Binder substitutions against a short-chain dehydrogenase

The target is a short-chain dehydrogenase from Myxococcota.

Target sequence: MLLENKVIIVTGATSGIGAATAVEAARQGARVVVAGRRADKGEEVVGHIRAQGGQALFVRTDVTREAEVESLVARTVAEYGRLDGAFNNAGIPGPLGKLADIPPAEYRQLMSVNLDSALLCMRHEIAAMKKSGGGAIVNCASILSHVAGPTFGAYASAKHGLLGMTKAAALDYATEGIRVNAVLPGPIETELWSHLEHGDPVFNAFISGVPMQRSARSEEVARPVLFLLSDWATYITGTALAIDGGYTAQ

Starting binder sequence: MKKRFSSEEVAEGLRKILIILIFFGEEDVMEELYKAIQEAEENPDETYDTDDLEEMAKDVLEKLSEDDDIDDFDESIANNLRRFIRRV

Modelled complex:
């Protein structure tokens, strides 16, 4: 299995891309720590993994609080003996609006969750990975790390900044056996998309800008993340991998 | 004298919120917002005041929370709904 016996932390793992990645990592032999704020949803993800014969545990974590991030990593090492990989995926939409209209307090909250939390996570993840003989980190960025759109200025700012942190950490720890990469997802398929395929002109217009003419399935994001965490990616560090159906190639 | 919004204006505003969510893969949030969009579109003669829209935001949050604490993600959605209400 691609991640056999690897210990992987996934943040923002109680739903969405994070939950899908946690499940796929466990299917590939990882022991997974599901981190998030919603205990009910987190235990549901853990239950799903365990029902399939995998190993997981839930740790309630607000990634904006460094003490909780430290406890998350400490709990991981206490339970599984090491840390081999992390997918830093916690995020919120933040304030939508023209740039000058964005409330500064909501902007700061967005930056705290979508950017600063990655710094806090990597501080403690890297420390544990050094003690484990190395490791790999994947930060969940966005196509909005390379481009922007009207009303998305706050979200795009955080995601652009995340690429800077990814590159810096990759370079700082290259000789210590720690790889740090980012994935840049485009639109993600949900049950909603199947309901909208004939009737929503706004979504149809957005998807028409994607060269592959569709959104990605969650597993199509998760699998590249697992690859970057795996021993198949040992010479890959500091990269920004677009998973966007060609959106940012044009 | 509360400003009233058409069903079309409400649906358009909700779609703006829905667009950013395509990057998260959050099935439940998107489904609840889309149900609200469909309800507005299926009732084109309805109008909404700010109290109606605030109740809509609270209903979305309640369905997403399932009586648990609201997290930063849910709060971000609610704040966008409230801000949209003030601008529409």

Every structure and outcome here reflects how a computational model sees the interface, and none comes from an experiment.

Mutant 1. Arg87Asn, in the binder's fourth helix, is predicted to be harmless. Arg87 lies against the target's Asp101 and forms a salt bridge with it, while the shorter, neutral asparagine makes no lasting contact. Since the loss has little effect, this charge pair appears dispensable. The starting design remains the parent sequence.

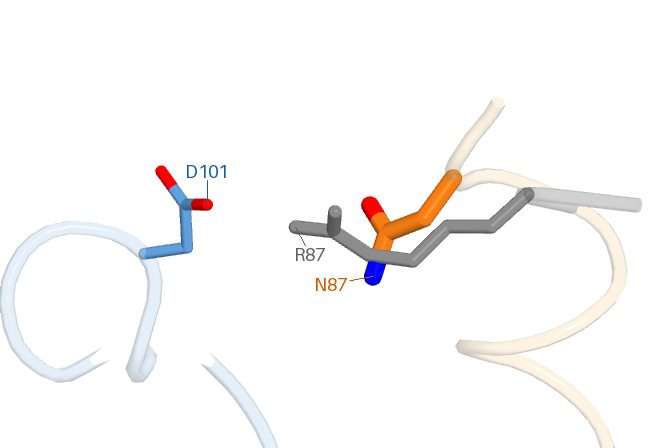
Arg87Asn near Asp101, with the old side chain in gray, the new one in orange and target residues in blue. Dashes in these pictures mark polar contacts in a single prediction; the text goes by what most predictions agree on, which may be fewer bonds.

Mutant 2. Together, Ile17Thr, Phe23Asn and Glu26Leu are predicted to be harmful. In the parent's first helix, Ile17 only grazes the target's Leu96, but Phe23 nestles against its Ile143, Leu144, Gly186 and Phe206. Glu26, in the following binder loop, hydrogen-bonds to the target's Ser15. The mutant cannot be placed reliably and is set aside. A small amide seems ill suited to the nonpolar surroundings of Phe23, although any of the substitutions could contribute.

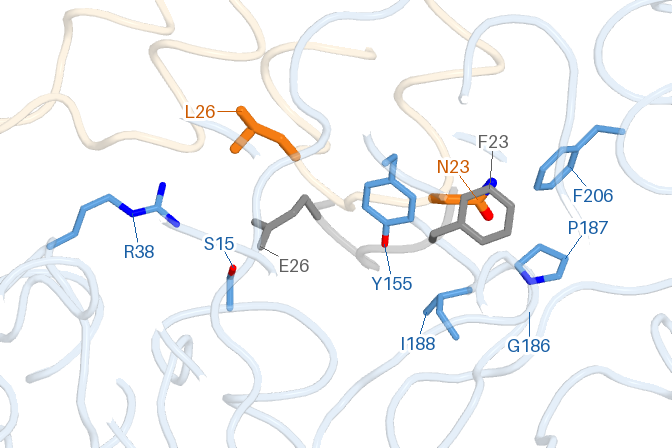
Phe23Asn and Glu26Leu, with target residues including Ser15, Gly186, Pro187 and Phe206.

Mutant 3. The pair Asp68Arg and Asn80Tyr is also predicted to be harmful. The binder's loop residue Asp68 forms a salt bridge with the target's Arg38, and Asn80, in the fourth helix, hydrogen-bonds to the target backbone at Gly94 and Leu96. No dependable complex emerges for the mutant, which is dropped. Arginine may be repelled by Arg38, or tyrosine may fit the backbone less well than the compact amide.

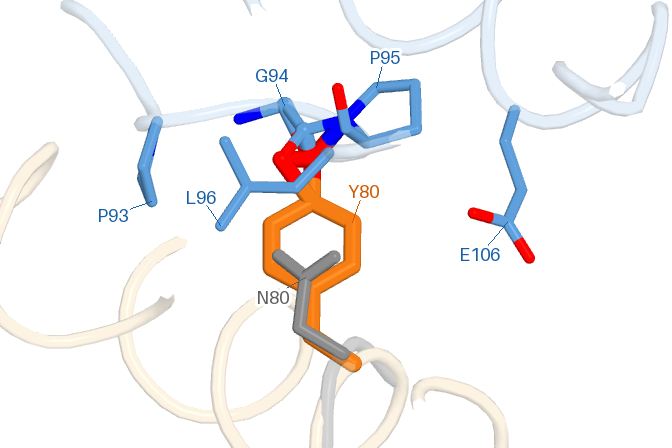
Asn80Tyr beside the target's Pro93, Gly94, Pro95, Leu96 and Glu106.

Mutant 4. Glu27Leu is predicted to be harmful on its own. Glu27, in the binder's second helix, rests against the target's Thr190 and Glu191 and hydrogen-bonds to the Glu191 backbone. Leucine removes the closeness of like charges, yet the binder's position becomes uncertain. The polar contact probably matters more than the repulsion, and the parent keeps its glutamate.

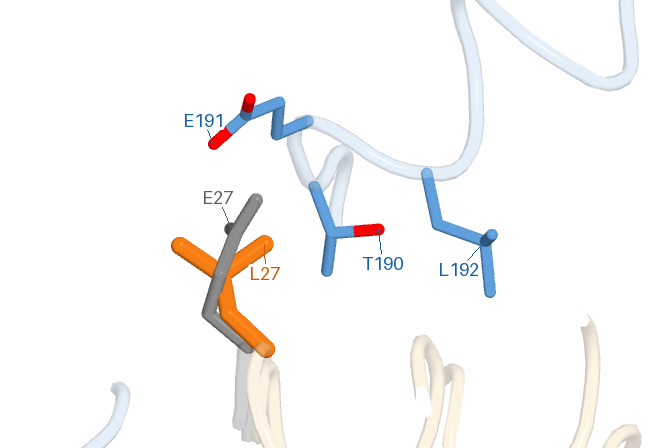
Glu27Leu next to the target's Thr190, Glu191 and Leu192.

Mutant 5. Ser76Thr, in the fourth helix, is predicted to be harmless. Like serine, threonine touches the target's Ile92 and hydrogen-bonds to the Gly94 backbone. It also reaches Pro93, while the binder's Asn80 picks up Pro95. The site evidently has room for a methyl group alongside the hydroxyl, but the extra contact brings no clear gain, so Ser76 stays.

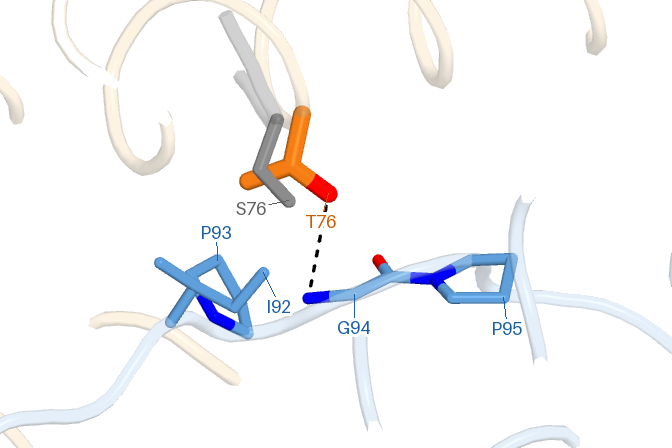
Ser76Thr along the target's Ile92, Pro93, Gly94 and Pro95.

Mutant 6. The first-helix substitutions Leu18Met, Ile19Arg and Ile22Val are predicted to be harmless as a set. Residue 18 moves from the target's Phe203 to Leu196. Arg19 gives up Phe152 and Phe203, keeps Val202 and forms a salt bridge with the target's Asp200. Val22 loses Phe206 but retains Pro187, Trp193, Phe203 and the backbone hydrogen bond to Ile188. The new charge pair may offset the reduced nonpolar contact. The parent is unchanged.

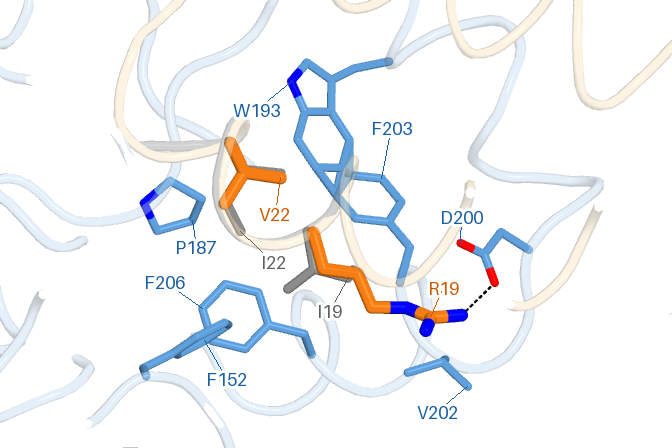
Ile22Val and Ile19Arg, with target residues including Phe152, Trp193, Asp200, Phe203 and Phe206.

Mutant 7. Combining Met30Thr, Leu64Tyr and Asn80Trp is predicted to be very harmful. In the parent, Met30 of the second helix brushes the target's Thr190 and Leu192, and Leu64 of the third makes a backbone hydrogen bond to its Arg38. The mutant has no trustworthy placement and is discarded. Tryptophan may disrupt the bonds Asn80 makes to the target's Gly94 and Leu96, but the other substitutions could share the blame.

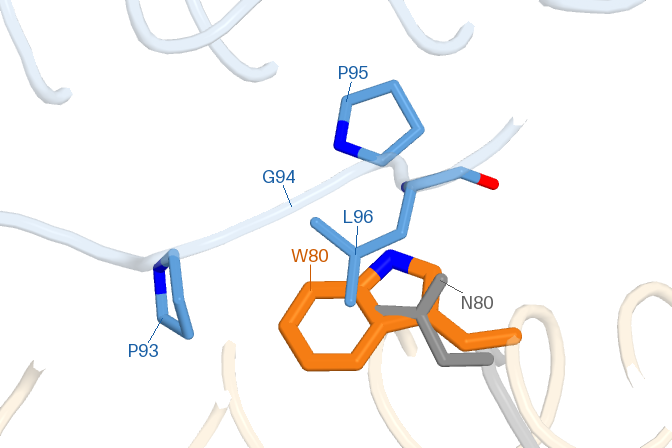
Asn80Trp against the target's Pro93, Gly94, Pro95 and Leu96.

Mutant 8. Arg87Lys is predicted to be harmless. Lysine keeps the positive charge and the salt bridge to the target's Asp101, although it loses arginine's close packing there. Keeping the bridge fares about the same as removing it with asparagine, which again suggests that it contributes little. Arg87 stays in the parent.

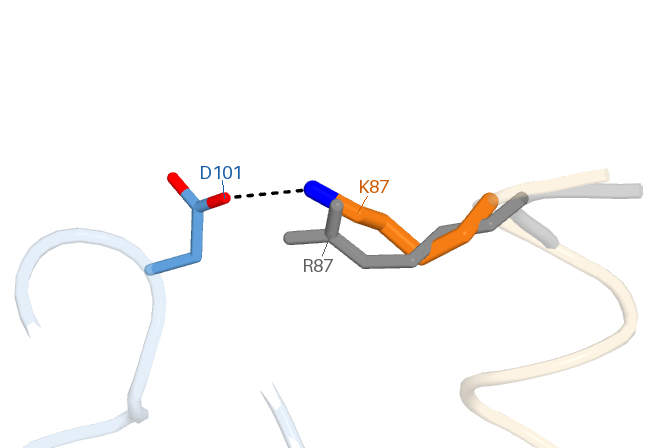
Arg87Lys facing the target's Asp101.

Mutant 9. Ile22Met with Phe84Val is predicted to be helpful, and this mutant becomes the parent sequence. Met22 keeps the target's Pro187, Phe203 and Phe206 and the backbone bond to Ile188, but leaves Trp193. Residue 84, in the fourth helix, has no persistent target contact in either form, and the binder's Asp28 loses its salt bridge to the target's Lys41. These contacts do not explain the gain. Flexible methionine may settle better among the rings, or valine may act within the binder.

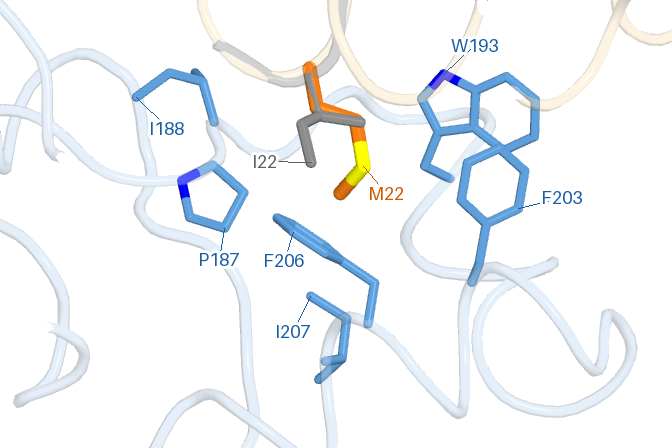
Ile22Met among the target's Pro187, Ile188, Trp193, Phe203, Phe206 and Ile207.

Mutant 10. On the new parent, Ile20Met is predicted to be harmless. Both side chains sit in the first helix and meet the target's Pro93, Leu96, Phe152 and Tyr155. Elsewhere, the binder's Glu27 adds a hydrogen bond to the target's Thr190. This largely nonpolar patch seems to accept a branched or unbranched chain of similar size, and Ile20 is retained.

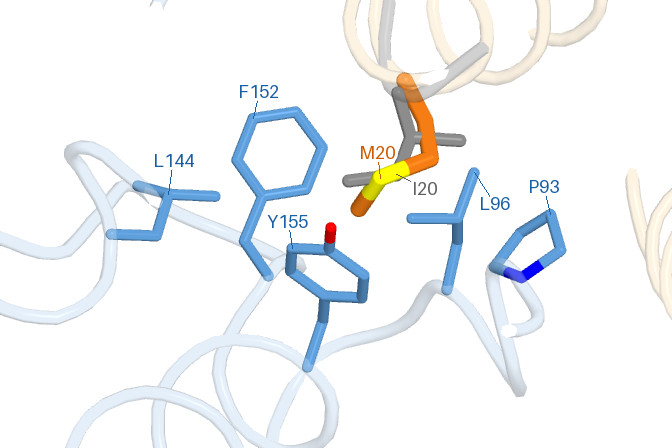
Ile20Met with the target's Pro93, Leu96, Leu144, Phe152 and Tyr155.

Mutant 11. Glu26Leu, Phe73Tyr and Asn80Ile are predicted to be very harmful in combination. The model cannot settle on a complex, and the mutant is dropped. Leucine and isoleucine lack the polar groups that likely let Glu26 and Asn80 bond to the target's Ser15, Gly94 and Leu96. Tyrosine adds a hydroxyl where Phe73, in the fourth helix, lies on the target's nonpolar Ile92 and Pro93. Any of these could be costly.

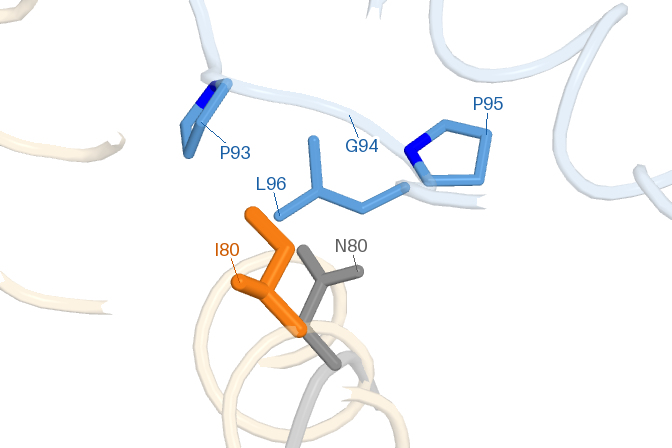
Asn80Ile beside the target's Pro93, Gly94, Pro95 and Leu96.

Mutant 12. Pairing Phe23Asn with Glu75Ala is predicted to be very harmful. The parent's Phe23 contacts the target's Ile143, Leu144, Gly186, Pro187 and Phe206, whereas Glu75, in the fourth helix, only skims its Gln109. As in mutant 2, which shares Phe23Asn, no reliable arrangement is found. Losing the aromatic ring is the likelier cause, though it is not tested alone. Neither substitution is kept.

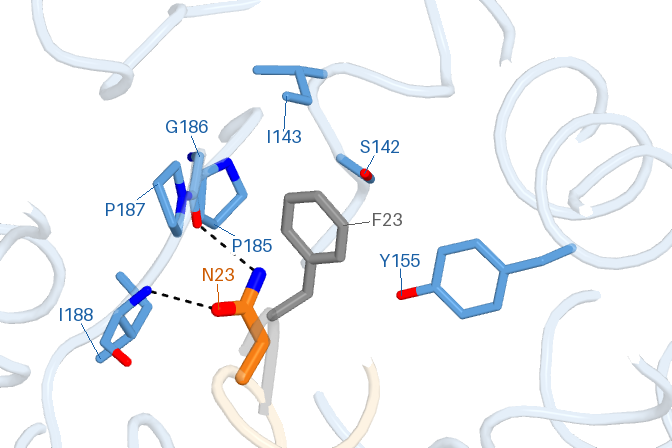
Phe23Asn, with target residues including Ser142, Ile143, Tyr155, Gly186 and Pro187.

Mutant 13. Ile17Phe, Tyr34Trp and Ser76Val together are predicted to be harmful. Residue 17 still meets the target's Leu96, and residue 34, in the second helix, keeps Leu196 while trading Trp193 for Leu192. Val76 touches the target's Ile92, Pro93 and Gly94 but makes no hydrogen bond to Gly94. Similarly shaped threonine keeps that bond and is tolerated, so the missing hydroxyl is a plausible cause, as are the enlarged side chains. The parent stands despite some added contacts elsewhere.

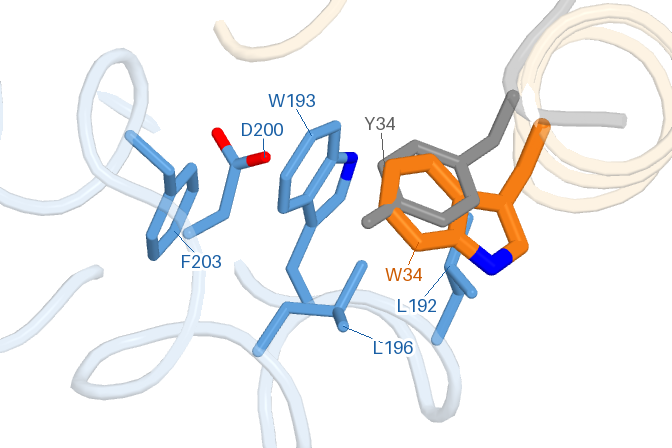
Tyr34Trp near the target's Leu192, Trp193, Leu196, Asp200 and Phe203.

Mutant 14. The set Glu12Leu, Asp68Gly and Ile70Val is predicted to be helpful, and all are carried into the parent sequence. Leu12, in the first helix, lightly touches the target's Val202, where glutamate makes no regular contact. Loop residues 68 and 70 have no stable target contact in this parent or in the mutant. The binder's Ile19 gains the target's Phe203, while its Arg83 loses Pro103. A more nonpolar helix edge or a more pliable loop might help, but these modest shifts leave the cause open.

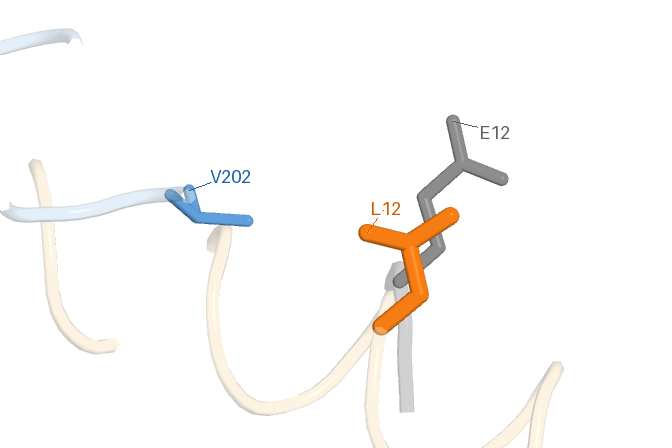
Glu12Leu near the target's Val202.

Mutant 15. Phe24Trp, Asp74Trp and Arg86Val are jointly predicted to be very harmful. Phe24 ends the parent's first helix, lying against the target's Gly91, Ile92, Pro93 and Tyr155 and making a backbone hydrogen bond to the target's Ile17. In the fourth helix, Asp74 pairs with the target's Arg38, while Arg86 has no consistent partner. The mutant's placement is too uncertain to read, and it is discarded. Crowding at position 24 and the lost salt bridge are both possible causes.

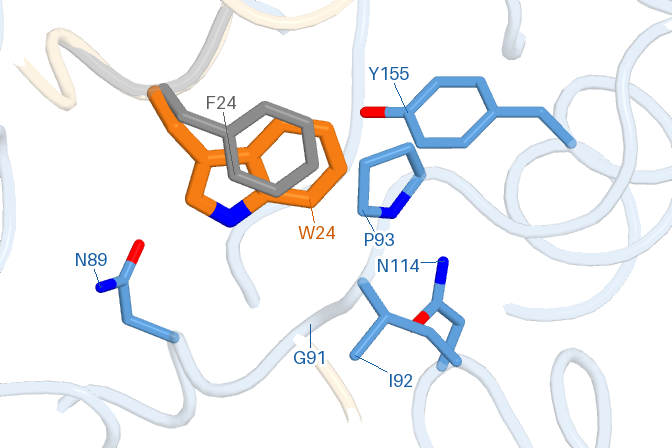
Phe24Trp, with target residues including Gly91, Ile92, Pro93 and Tyr155.

Mutant 16. Arg87Leu alone is predicted to be helpful and joins the parent sequence. By this stage Arg87 has no lasting target contact, whereas leucine rests against the target's Leu96 and Thr151. Elsewhere, the binder's Ile77, Arg83 and Leu18 gain the target's Pro93, Pro103 and Trp193 respectively, while Leu18 and Ile19 leave Phe203. Since asparagine and lysine make little difference in the starting design, nonpolar packing seems to offer more here than charge does.

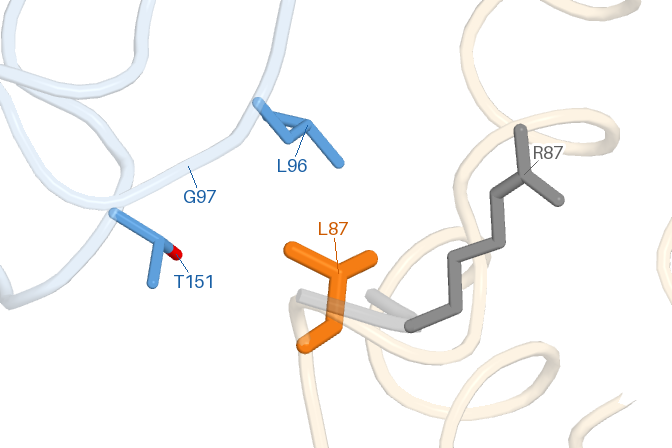
Arg87Leu near the target's Leu96, Gly97 and Thr151, with the old binder superimposed on the new pose.

Mutant 17. Glu26Lys with Asn80His is predicted to be very harmful, and neither is kept. Lys26 still hydrogen-bonds to the target's Ser15. His80 keeps the bond to the Gly94 backbone and touches Gly94, Pro95 and Leu96, but loses the bond to Leu96. The binder's Phe23, Ile77 and Asn79 also lose the target's Phe206, Pro93 and Glu106 respectively. Histidine may nudge the fourth helix out of place, although the charge reversal at position 26 could also be responsible.

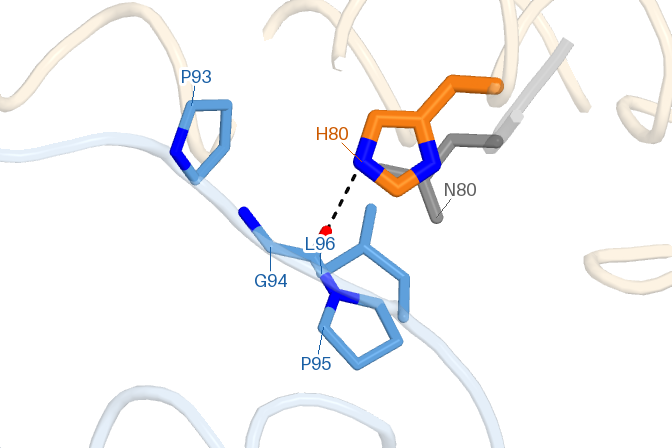
Asn80His along the target's Pro93, Gly94, Pro95 and Leu96.

The best design is mutant 16, which carries Glu12Leu, Ile22Met, Asp68Gly, Ile70Val, Phe84Val and Arg87Leu. Its interface is confidently modelled, and it is predicted to be far better than the start.

Final binder sequence: MKKRFSSEEVALGLRKILIILMFFGEEDVMEELYKAIQEAEENPDETYDTDDLEEMAKDVLEKLSEDGDVDDFDESIANNLRRVIRLV

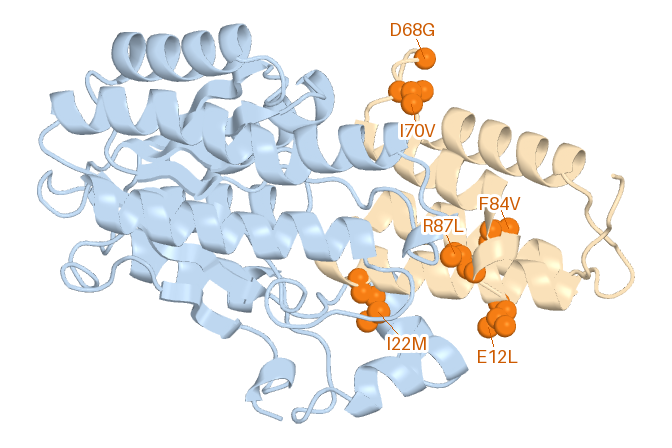
The whole final complex, with the target in pale blue, the binder in pale orange and side chains that differ from the start as orange spheres.

The predictions favor a nonpolar first helix. Binder positions 20 and 22 suit medium-sized hydrophobic chains, with isoleucine or methionine facing the target's Leu96 and Phe152, and methionine facing its Pro187, Phe203 and Phe206. Phenylalanine is favored at 23, against the target's Ile143 and Leu144, and at 24, against its Ile92 and Tyr155, although replacements there are tested only in combination.

Along the target loop from Ile92 to Leu96, the predictions favor small hydrogen-bonding side chains, serine or threonine at binder position 76 and asparagine at 80, flanked by the nonpolar Phe73 and Leu87. The binder's Glu27, bonded to the target's Glu191 backbone, and Leu87 have the clearest support from single substitutions. Glu26, beside the target's Ser15, is also worth keeping.

The models argue against leucine at 27 and, less directly, against asparagine at 23, tryptophan at 24, leucine or lysine at 26, valine at 76, and aromatic or nonpolar replacements at 80. A salt bridge to the target's Asp101 is expected to add little.